Antibody substitutions against a DUF2190 family protein

The target is a DUF2190 family protein from Eubacteriales: MSKAAFWQRGESLDFTNATTDMIEANTVMTLGSRICVAGTDILPGETGSIHVAGVFAFPKGEGEITAGAEVYFSESDGMITSQAEGGVKAGFAVSGAAADDNKVLVKINA

The starting antibody Fv, numbered sequentially along each chain, is: VH: QVQLVQSGAEVKKPGASVKVSCKASGYTFNVYRIHWVRQAPGQGLEWMGYIDTFDDATKYNEKFKGKATMTSDTSASTAYMELSSLRSDDTAVYYCARGTLKYKARMVYWGQGTTVTVSS VL: DIVMTQSPSTLSASVGDRVTITCKASQSIFRALAWYQQKPGKAPKLLISDASKLQSGVPSRFSGSGSGTEFTLTISSLQPDDFATYFCQQLYGSPLTFGQGTKLEIK

Here is the predicted structure of the unmutated complex.
């Protein structure tokens, strides 16, 4: 019989900053094939909290995004786009964003 | 191609205020943080703080809280720093600088500097 | 505040010399250190990040080393264009702080 045990809700996870710079709260980062958002300032070598769930506002790339659309985070541009190529899967847009809007709300990892 | 162009030199009397501008071009303004750094005559560099142009969040060096006010205007791709209640020891060159996406404190691109002179 | 102390304050050297500038942090900053060059009347120019990573377009005669509390900037063969003031900066914690500067004068 296969078993699993409840560990935690997992909306936030512990994360150790292995980089040489402080990771500031609200920094968008990658965790494998998905994104996360720093929940606190995390000094180099220290462990802090990262969000792996929730709704966040992001800079938006060009083009309209419709509500419910699957979106991707471009690490090179620092923006959310509807383009899968060159991006990290981010989640879905919780509301529409017009072509000339510069922000979009995303429920991450959903 | 990334370029930060600052407003021109200012001469002010003690007690006045000044607003220095930093106009950005060649990149998407609301993605990158803008730092402000001062350099008094013959002195070293001193970090004053930053503004996050995404949401206008600011962080000030405690030394400059109450002295400096940082703002931005995304539609004009311009960051501003206002210095209030100027004193002679506020005489300095003021720089804006942009970080990178991943390493936000690394100041790769700098404005040319704005000289503020405070004299009676 | 993390205090960054550079030595020497002034360094005189001849073209072709190997020069070394030292930066000491008041606490461990791991490798979160940058080096800048500033010529008179100009904005600083980033030379090295991550203690040892050379920025694009910076001559290979520049190198950085160190971690923890002690860091060095080395110019392997000094050129006339290297006359400038050099600053280290810690990127580990807030407030960001710079060393007081090292003025490199060419004999």

All structures and binding outcomes here are computed, and none has been measured.

What does light-chain Ser94→Arg do to the starting design in round one? It is predicted to strengthen binding. The serine has no steady contact with the target, whereas arginine lies against target Met22 and forms salt bridges with target Glu24 and Asp41. A long, positive side chain probably reaches an acidic patch that serine cannot. This variant becomes the reference, the best design so far, on which each new substitution is made and judged.

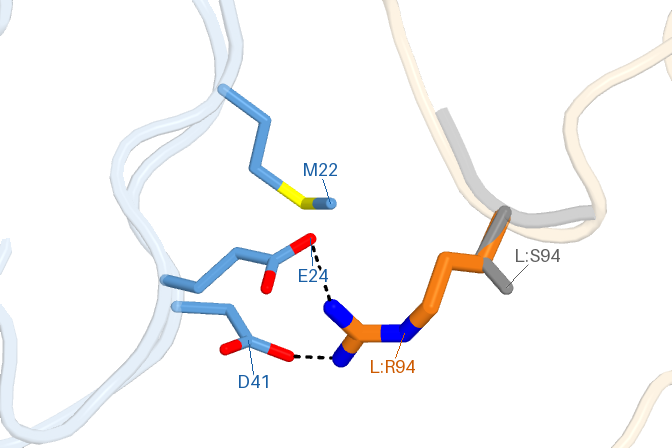
Light-chain Ser94→Arg, with the old side chain gray, the new one orange, and target Met22, Glu24 and Asp41 blue. In every panel, a dashed line is a polar contact in that particular model; a bond that most other predictions lack is treated as absent in the text.

How does light-chain Leu91→Lys compare with the reference? Predicted affinity is about the same. Leucine only grazes target Asp21 and Met22, while lysine rests against Asp21 and forms a salt bridge with it. Meanwhile light-chain Asp50 loses its packing against target Thr20. That loss, or the cost of taking charged groups out of water, may cancel the new attraction. The leucine stays.

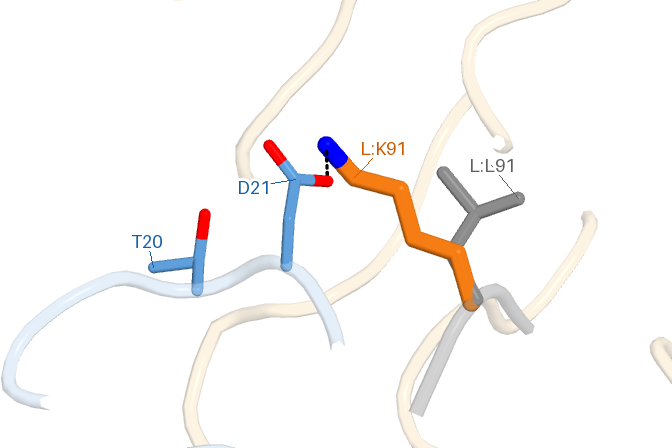
Light-chain Leu91→Lys beside target Thr20 and Asp21.

What happens with heavy-chain Leu101→Glu in round three? The modelled interaction gets weaker. Leucine sits against target Asp77 and Gly78, but glutamate finds no lasting partner, plausibly because the aspartate repels it. Its neighbours also change contacts: heavy-chain Tyr103 trades target Asp21 for Thr27, heavy-chain Lys104 gains a salt bridge to target Asp21, and light-chain Asp50 loses its packing against target Thr20. The new contacts do not make up the difference, and the reference keeps its leucine.

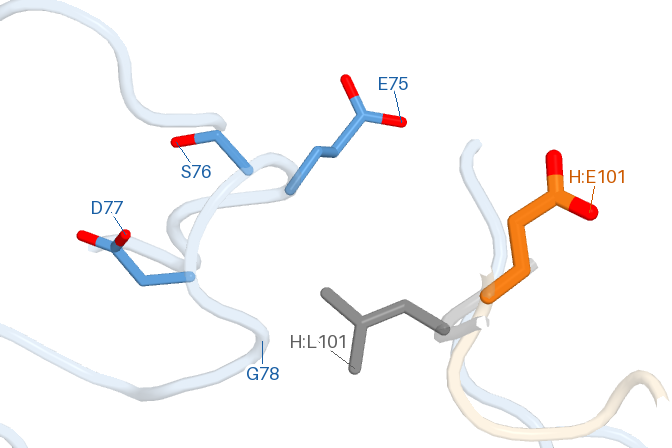
Heavy-chain Leu101→Glu with target Glu75, Ser76, Asp77 and Gly78.

Where does heavy-chain Tyr50→His leave the design? It is expected to bind about as well as before. Tyrosine leans on target Glu24 and hydrogen bonds to it, while the shorter histidine hardly reaches it. The tyrosine's contact thus seems dispensable, perhaps because heavy-chain Arg33 and light-chain Arg94 already pair with that glutamate. The reference is unchanged.

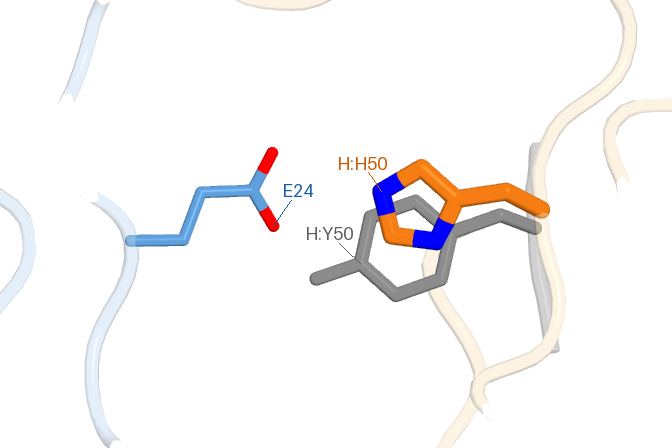
Heavy-chain Tyr50→His next to target Glu24.

What is the effect of light-chain Arg31→Lys? The modelled interaction holds steady. In the reference, arginine just brushes target Thr20, and lysine settles more fully against it. Both side chains are long, flexible and positive, so the exchange probably offers this neutral target residue little that is new. The arginine is retained.

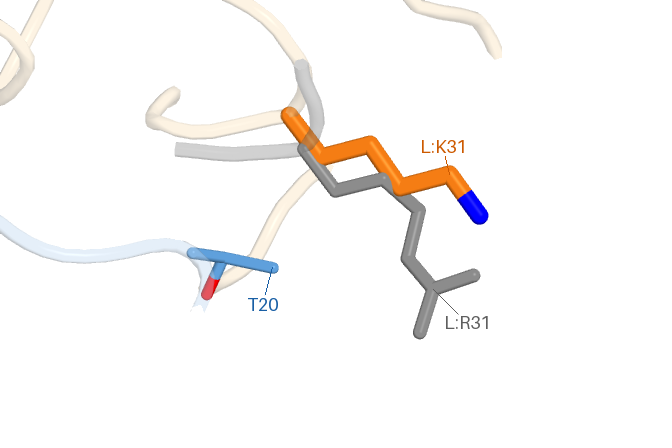
Light-chain Arg31→Lys alongside target Thr20.

How does light-chain Tyr92→Trp fare in round six? Predicted affinity is far lower. Like tyrosine, tryptophan lies against target Leu43 and Pro44, and light-chain Phe30 even gains a contact with that proline. The contacts do not explain so large a drop. The bulkier double ring may be hard to accommodate here, but that is a guess. The substitution is dropped.

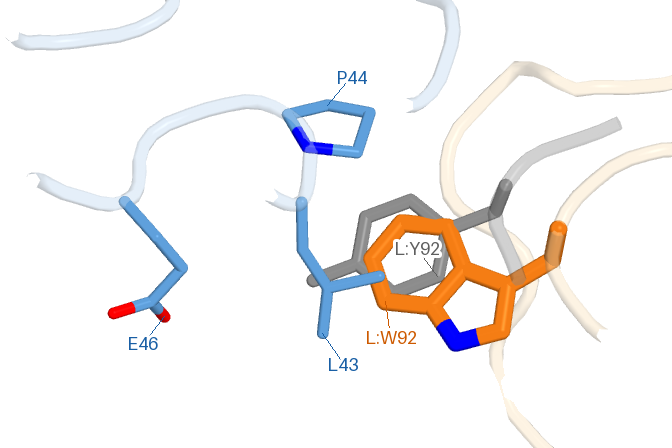
Light-chain Tyr92→Trp with target Leu43, Pro44 and Glu46.

What follows from heavy-chain Phe54→Leu? This substitution is predicted to weaken binding. Phenylalanine covers target Ala57, Phe58, Pro59 and Lys103, all in strands, and makes a backbone hydrogen bond to Lys103. Leucine keeps the bond and most of the packing but no longer reaches Ala57. Elsewhere, heavy-chain Tyr50 loses its hydrogen bond to target Glu24, and light-chain Asp50 its packing against target Thr20. A flat ring appears to fill this site better than a smaller, branched side chain, and phenylalanine stays.

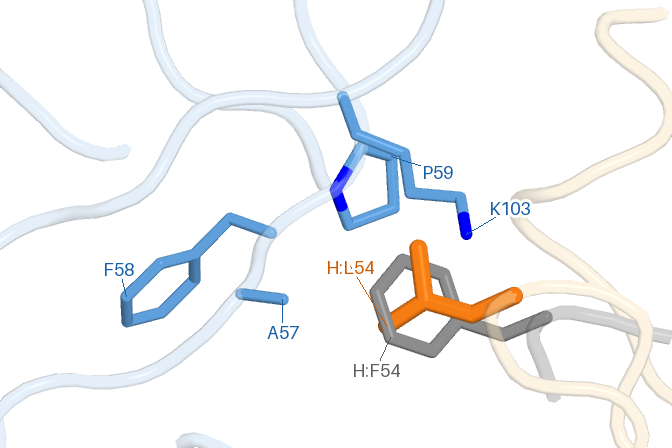
Heavy-chain Phe54→Leu among target Ala57, Phe58, Pro59 and Lys103.

What does round eight's heavy-chain Val31→Asn bring? The variant is expected to be a much weaker binder. Valine nestles against target Pro59, Gly78 and Met79, a largely nonpolar surface. With asparagine the complex cannot be placed reliably, so its contacts are unknown. A polar amide would likely give up water here without finding good hydrogen-bond partners in return. The reference keeps its valine.

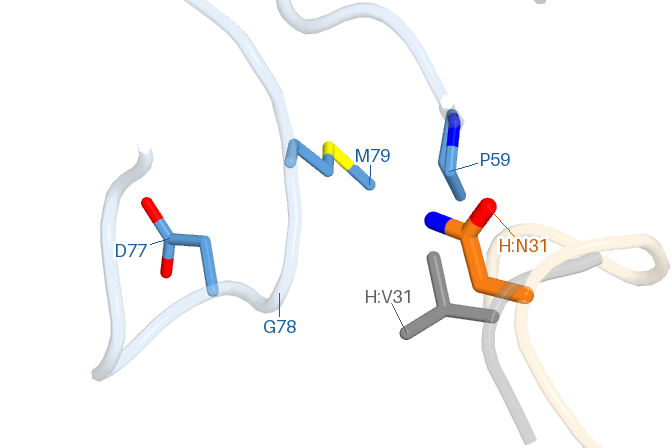
Heavy-chain Val31→Asn with target Pro59, Asp77, Gly78 and Met79.

How does the design respond to light-chain Asp50→Leu? Its modelled interaction gets weaker. Aspartate both touches target Thr20 and hydrogen bonds to it. Leucine has no polar side-chain atoms for such a bond and makes only a glancing contact. The threonine seems to be better served by a polar partner at this position, and the aspartate remains.

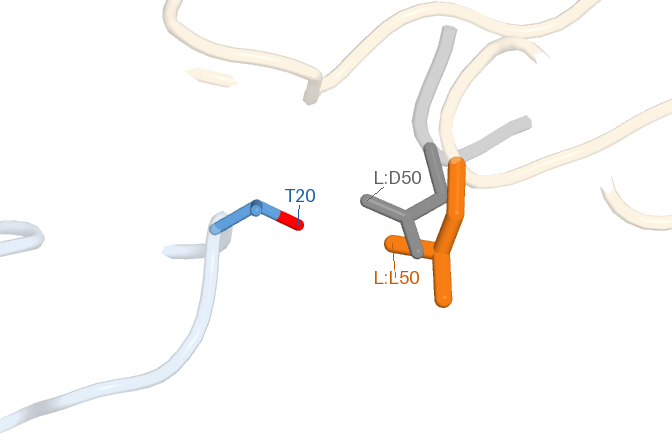
Light-chain Asp50→Leu beside target Thr20.

What about light-chain Leu91→Ile in round ten? Predicted affinity is essentially unchanged. Isoleucine skims target Asp21 and Met22 just as lightly as leucine does. Moving the branch of a nonpolar side chain adds no new chemistry, which probably accounts for the even result. The substitution is not carried forward.

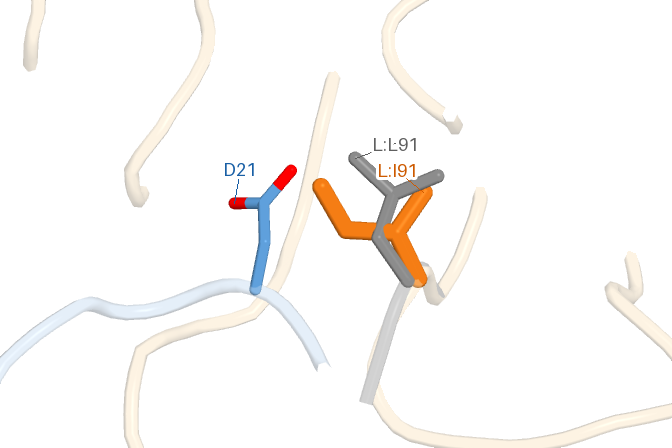
Light-chain Leu91→Ile near target Asp21.

How does light-chain Tyr92→Ile turn out? The modelled interaction is about as strong as that of the reference. Isoleucine keeps the contacts with target Leu43 and Pro44, and light-chain Phe30 also meets that proline. On the other hand, heavy-chain Tyr50 loses its hydrogen bond to target Glu24, while light-chain Asp50 and Arg94 lose packing against target Thr20 and Met22, respectively. An aromatic ring appears unnecessary here. Because the Phe30 contact arises with both isoleucine and tryptophan, it is unlikely to explain tryptophan's poor result. Tyrosine stays.

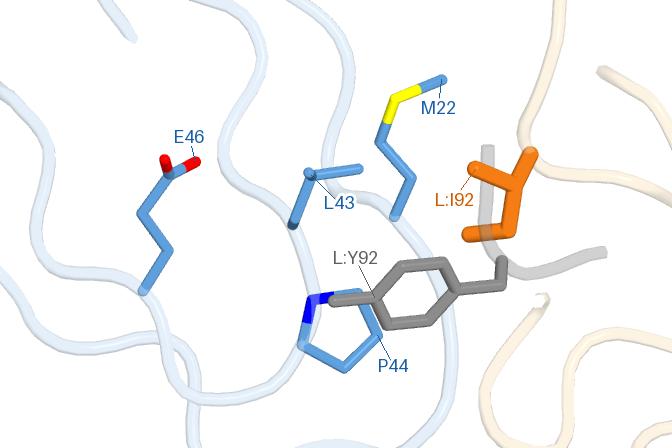
Light-chain Tyr92→Ile with target Met22, Leu43, Pro44 and Glu46.

What comes of heavy-chain Phe54→Trp? It is predicted to weaken binding greatly. Tryptophan still touches target Ala57, Pro59 and Lys103, but the contact with target Phe58 and the backbone hydrogen bond to Lys103 are gone. Heavy-chain Asn30 also loses its bond to the backbone of target Asn102, and heavy-chain Leu101 its contact with target Asp77. Taken with the leucine result, this suggests a closely fitted site that leucine underfills and tryptophan crowds. The reference stands.

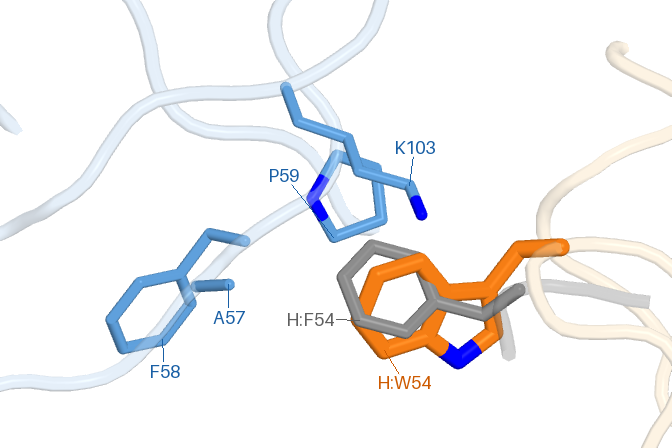
Heavy-chain Phe54→Trp among target Ala57, Phe58, Pro59 and Lys103.

What does heavy-chain Val31→Ala do in round thirteen? Predicted affinity is lower. Alanine still meets target Pro59 and Gly78 but falls short of Met79, and the hydrogen bond from heavy-chain Tyr50 to target Glu24 disappears. Since alanine costs less than asparagine does, the position seems to need a nonpolar side chain first, and then enough bulk to cover the patch. Valine is kept.

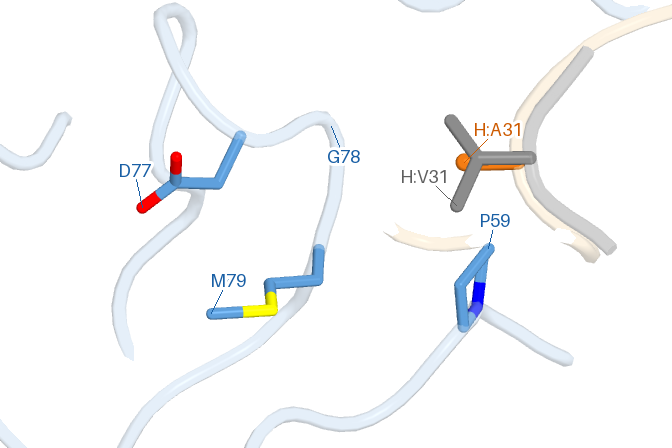
Heavy-chain Val31→Ala with target Pro59, Asp77, Gly78 and Met79.

Where does light-chain Tyr92→Phe stand against the reference? It is expected to be a comparable binder. The ring rests on target Leu43 and Pro44 as before, and heavy-chain Lys104 gains a hydrogen bond to target Thr27 with no evident net benefit. Tyrosine's hydroxyl appears to add little, consistent with the tolerance for isoleucine. The reference does not change.

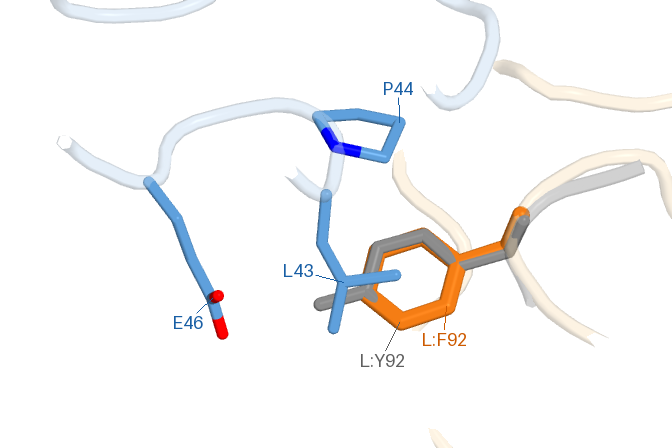
Light-chain Tyr92→Phe beside target Leu43, Pro44 and Glu46.

What is the result of heavy-chain Asn30→Ile? The modelled interaction gets stronger. Asparagine hydrogen bonds to the backbone of target Asn102, whereas isoleucine fits against both Asn102 and target Pro59. It probably extends the nonpolar cluster that heavy-chain Val31 and Phe54 form around that proline. This appears to outweigh losing the asparagine's bond, along with the one between heavy-chain Tyr50 and target Glu24. Heavy-chain Ile30 joins light-chain Arg94 in the new reference.

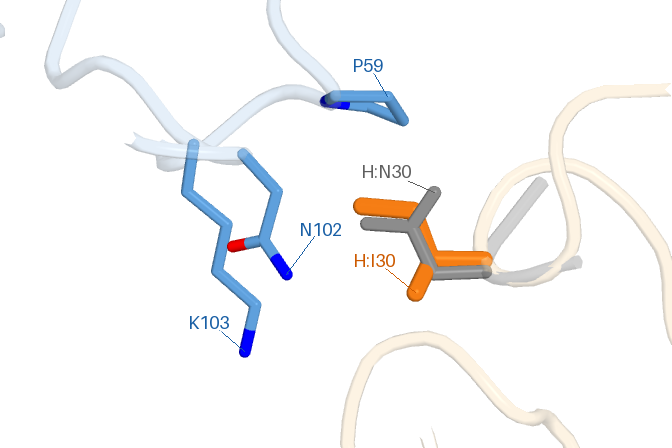
Heavy-chain Asn30→Ile with target Pro59, Asn102 and Lys103.

How does light-chain Leu91→His perform in round sixteen? Predicted affinity is higher. Where leucine makes only faint contact with target Asp21 and Met22, histidine sits against target Thr20 and hydrogen bonds to its backbone and to Asp21. Heavy-chain Tyr50 regains its bond to target Glu24, although light-chain Asp50 now lies close to the similarly negative target Asp21. As neither lysine nor isoleucine helps at this position, the gain likely reflects a compact ring with well-placed polar atoms more than charge or bulk alone. The histidine is carried into the reference.

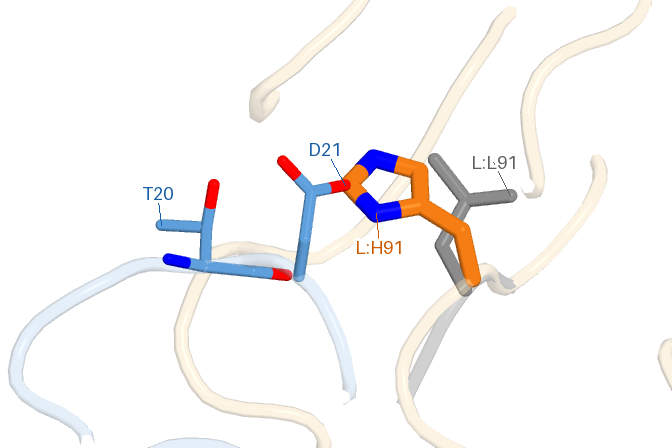
Light-chain Leu91→His next to target Thr20 and Asp21.

What happens with heavy-chain Tyr50→Lys? Predicted binding stays about level. Lysine replaces the tyrosine's packing and hydrogen bond at target Glu24 with a salt bridge. Heavy-chain Lys104 gains a backbone hydrogen bond to target Asp21, but heavy-chain Asp52 ends up near the like charge of target Glu24. These effects may offset one another, or the position may simply matter little, as histidine there also suggests. Tyrosine is retained.

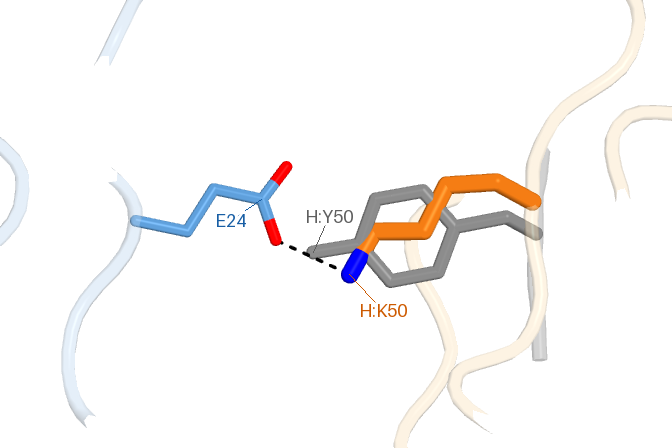
Heavy-chain Tyr50→Lys alongside target Glu24.

The best design overall carries light-chain Ser94→Arg + heavy-chain Asn30→Ile + light-chain Leu91→His. Its interface is modelled with confidence, and it is expected to be a far stronger binder than the starting design.

Its sequence is: VH: QVQLVQSGAEVKKPGASVKVSCKASGYTFIVYRIHWVRQAPGQGLEWMGYIDTFDDATKYNEKFKGKATMTSDTSASTAYMELSSLRSDDTAVYYCARGTLKYKARMVYWGQGTTVTVSS VL: DIVMTQSPSTLSASVGDRVTITCKASQSIFRALAWYQQKPGKAPKLLISDASKLQSGVPSRFSGSGSGTEFTLTISSLQPDDFATYFCQQHYGRPLTFGQGTKLEIK

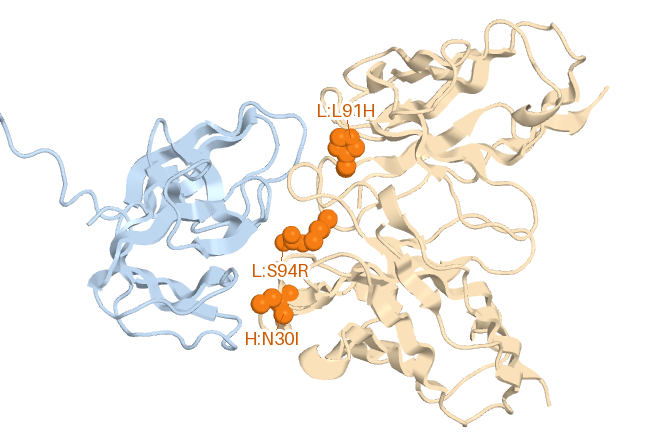
The whole final complex, with the target pale blue, the binder pale orange and the side chains that differ from the start as orange spheres.

What, then, does this target want from a binder? On the heavy chain, the predictions favor well-fitted nonpolar side chains around target Pro59 and the stretch from Asp77 to Met79: isoleucine at position 30, valine at 31, phenylalanine at 54 and leucine at 101.

Around target Thr20, Asp21, Glu24 and Asp41, they favor hydrogen bonds and positive charge. Light-chain Arg94 bridges target Glu24 and Asp41, light-chain His91 bonds to target Thr20 and Asp21, and light-chain Asp50 bonds to the same threonine. Heavy-chain Arg33 and Arg106 also form salt bridges here, though no round tests them. There is more freedom at light-chain 92, where tyrosine, phenylalanine or isoleucine can cover target Leu43 and Pro44, and the alternatives tried at heavy-chain 50 and light-chain 31 make little difference.

The predictions weigh most heavily against tryptophan at heavy-chain 54 or light-chain 92 and asparagine at heavy-chain 31. They also disfavor shrinking heavy-chain 31 or 54, placing an acid at heavy-chain 101, and exchanging light-chain Asp50 for leucine. A new salt bridge alone does not ensure higher predicted affinity, as lysine at light-chain 91 and at heavy-chain 50 shows.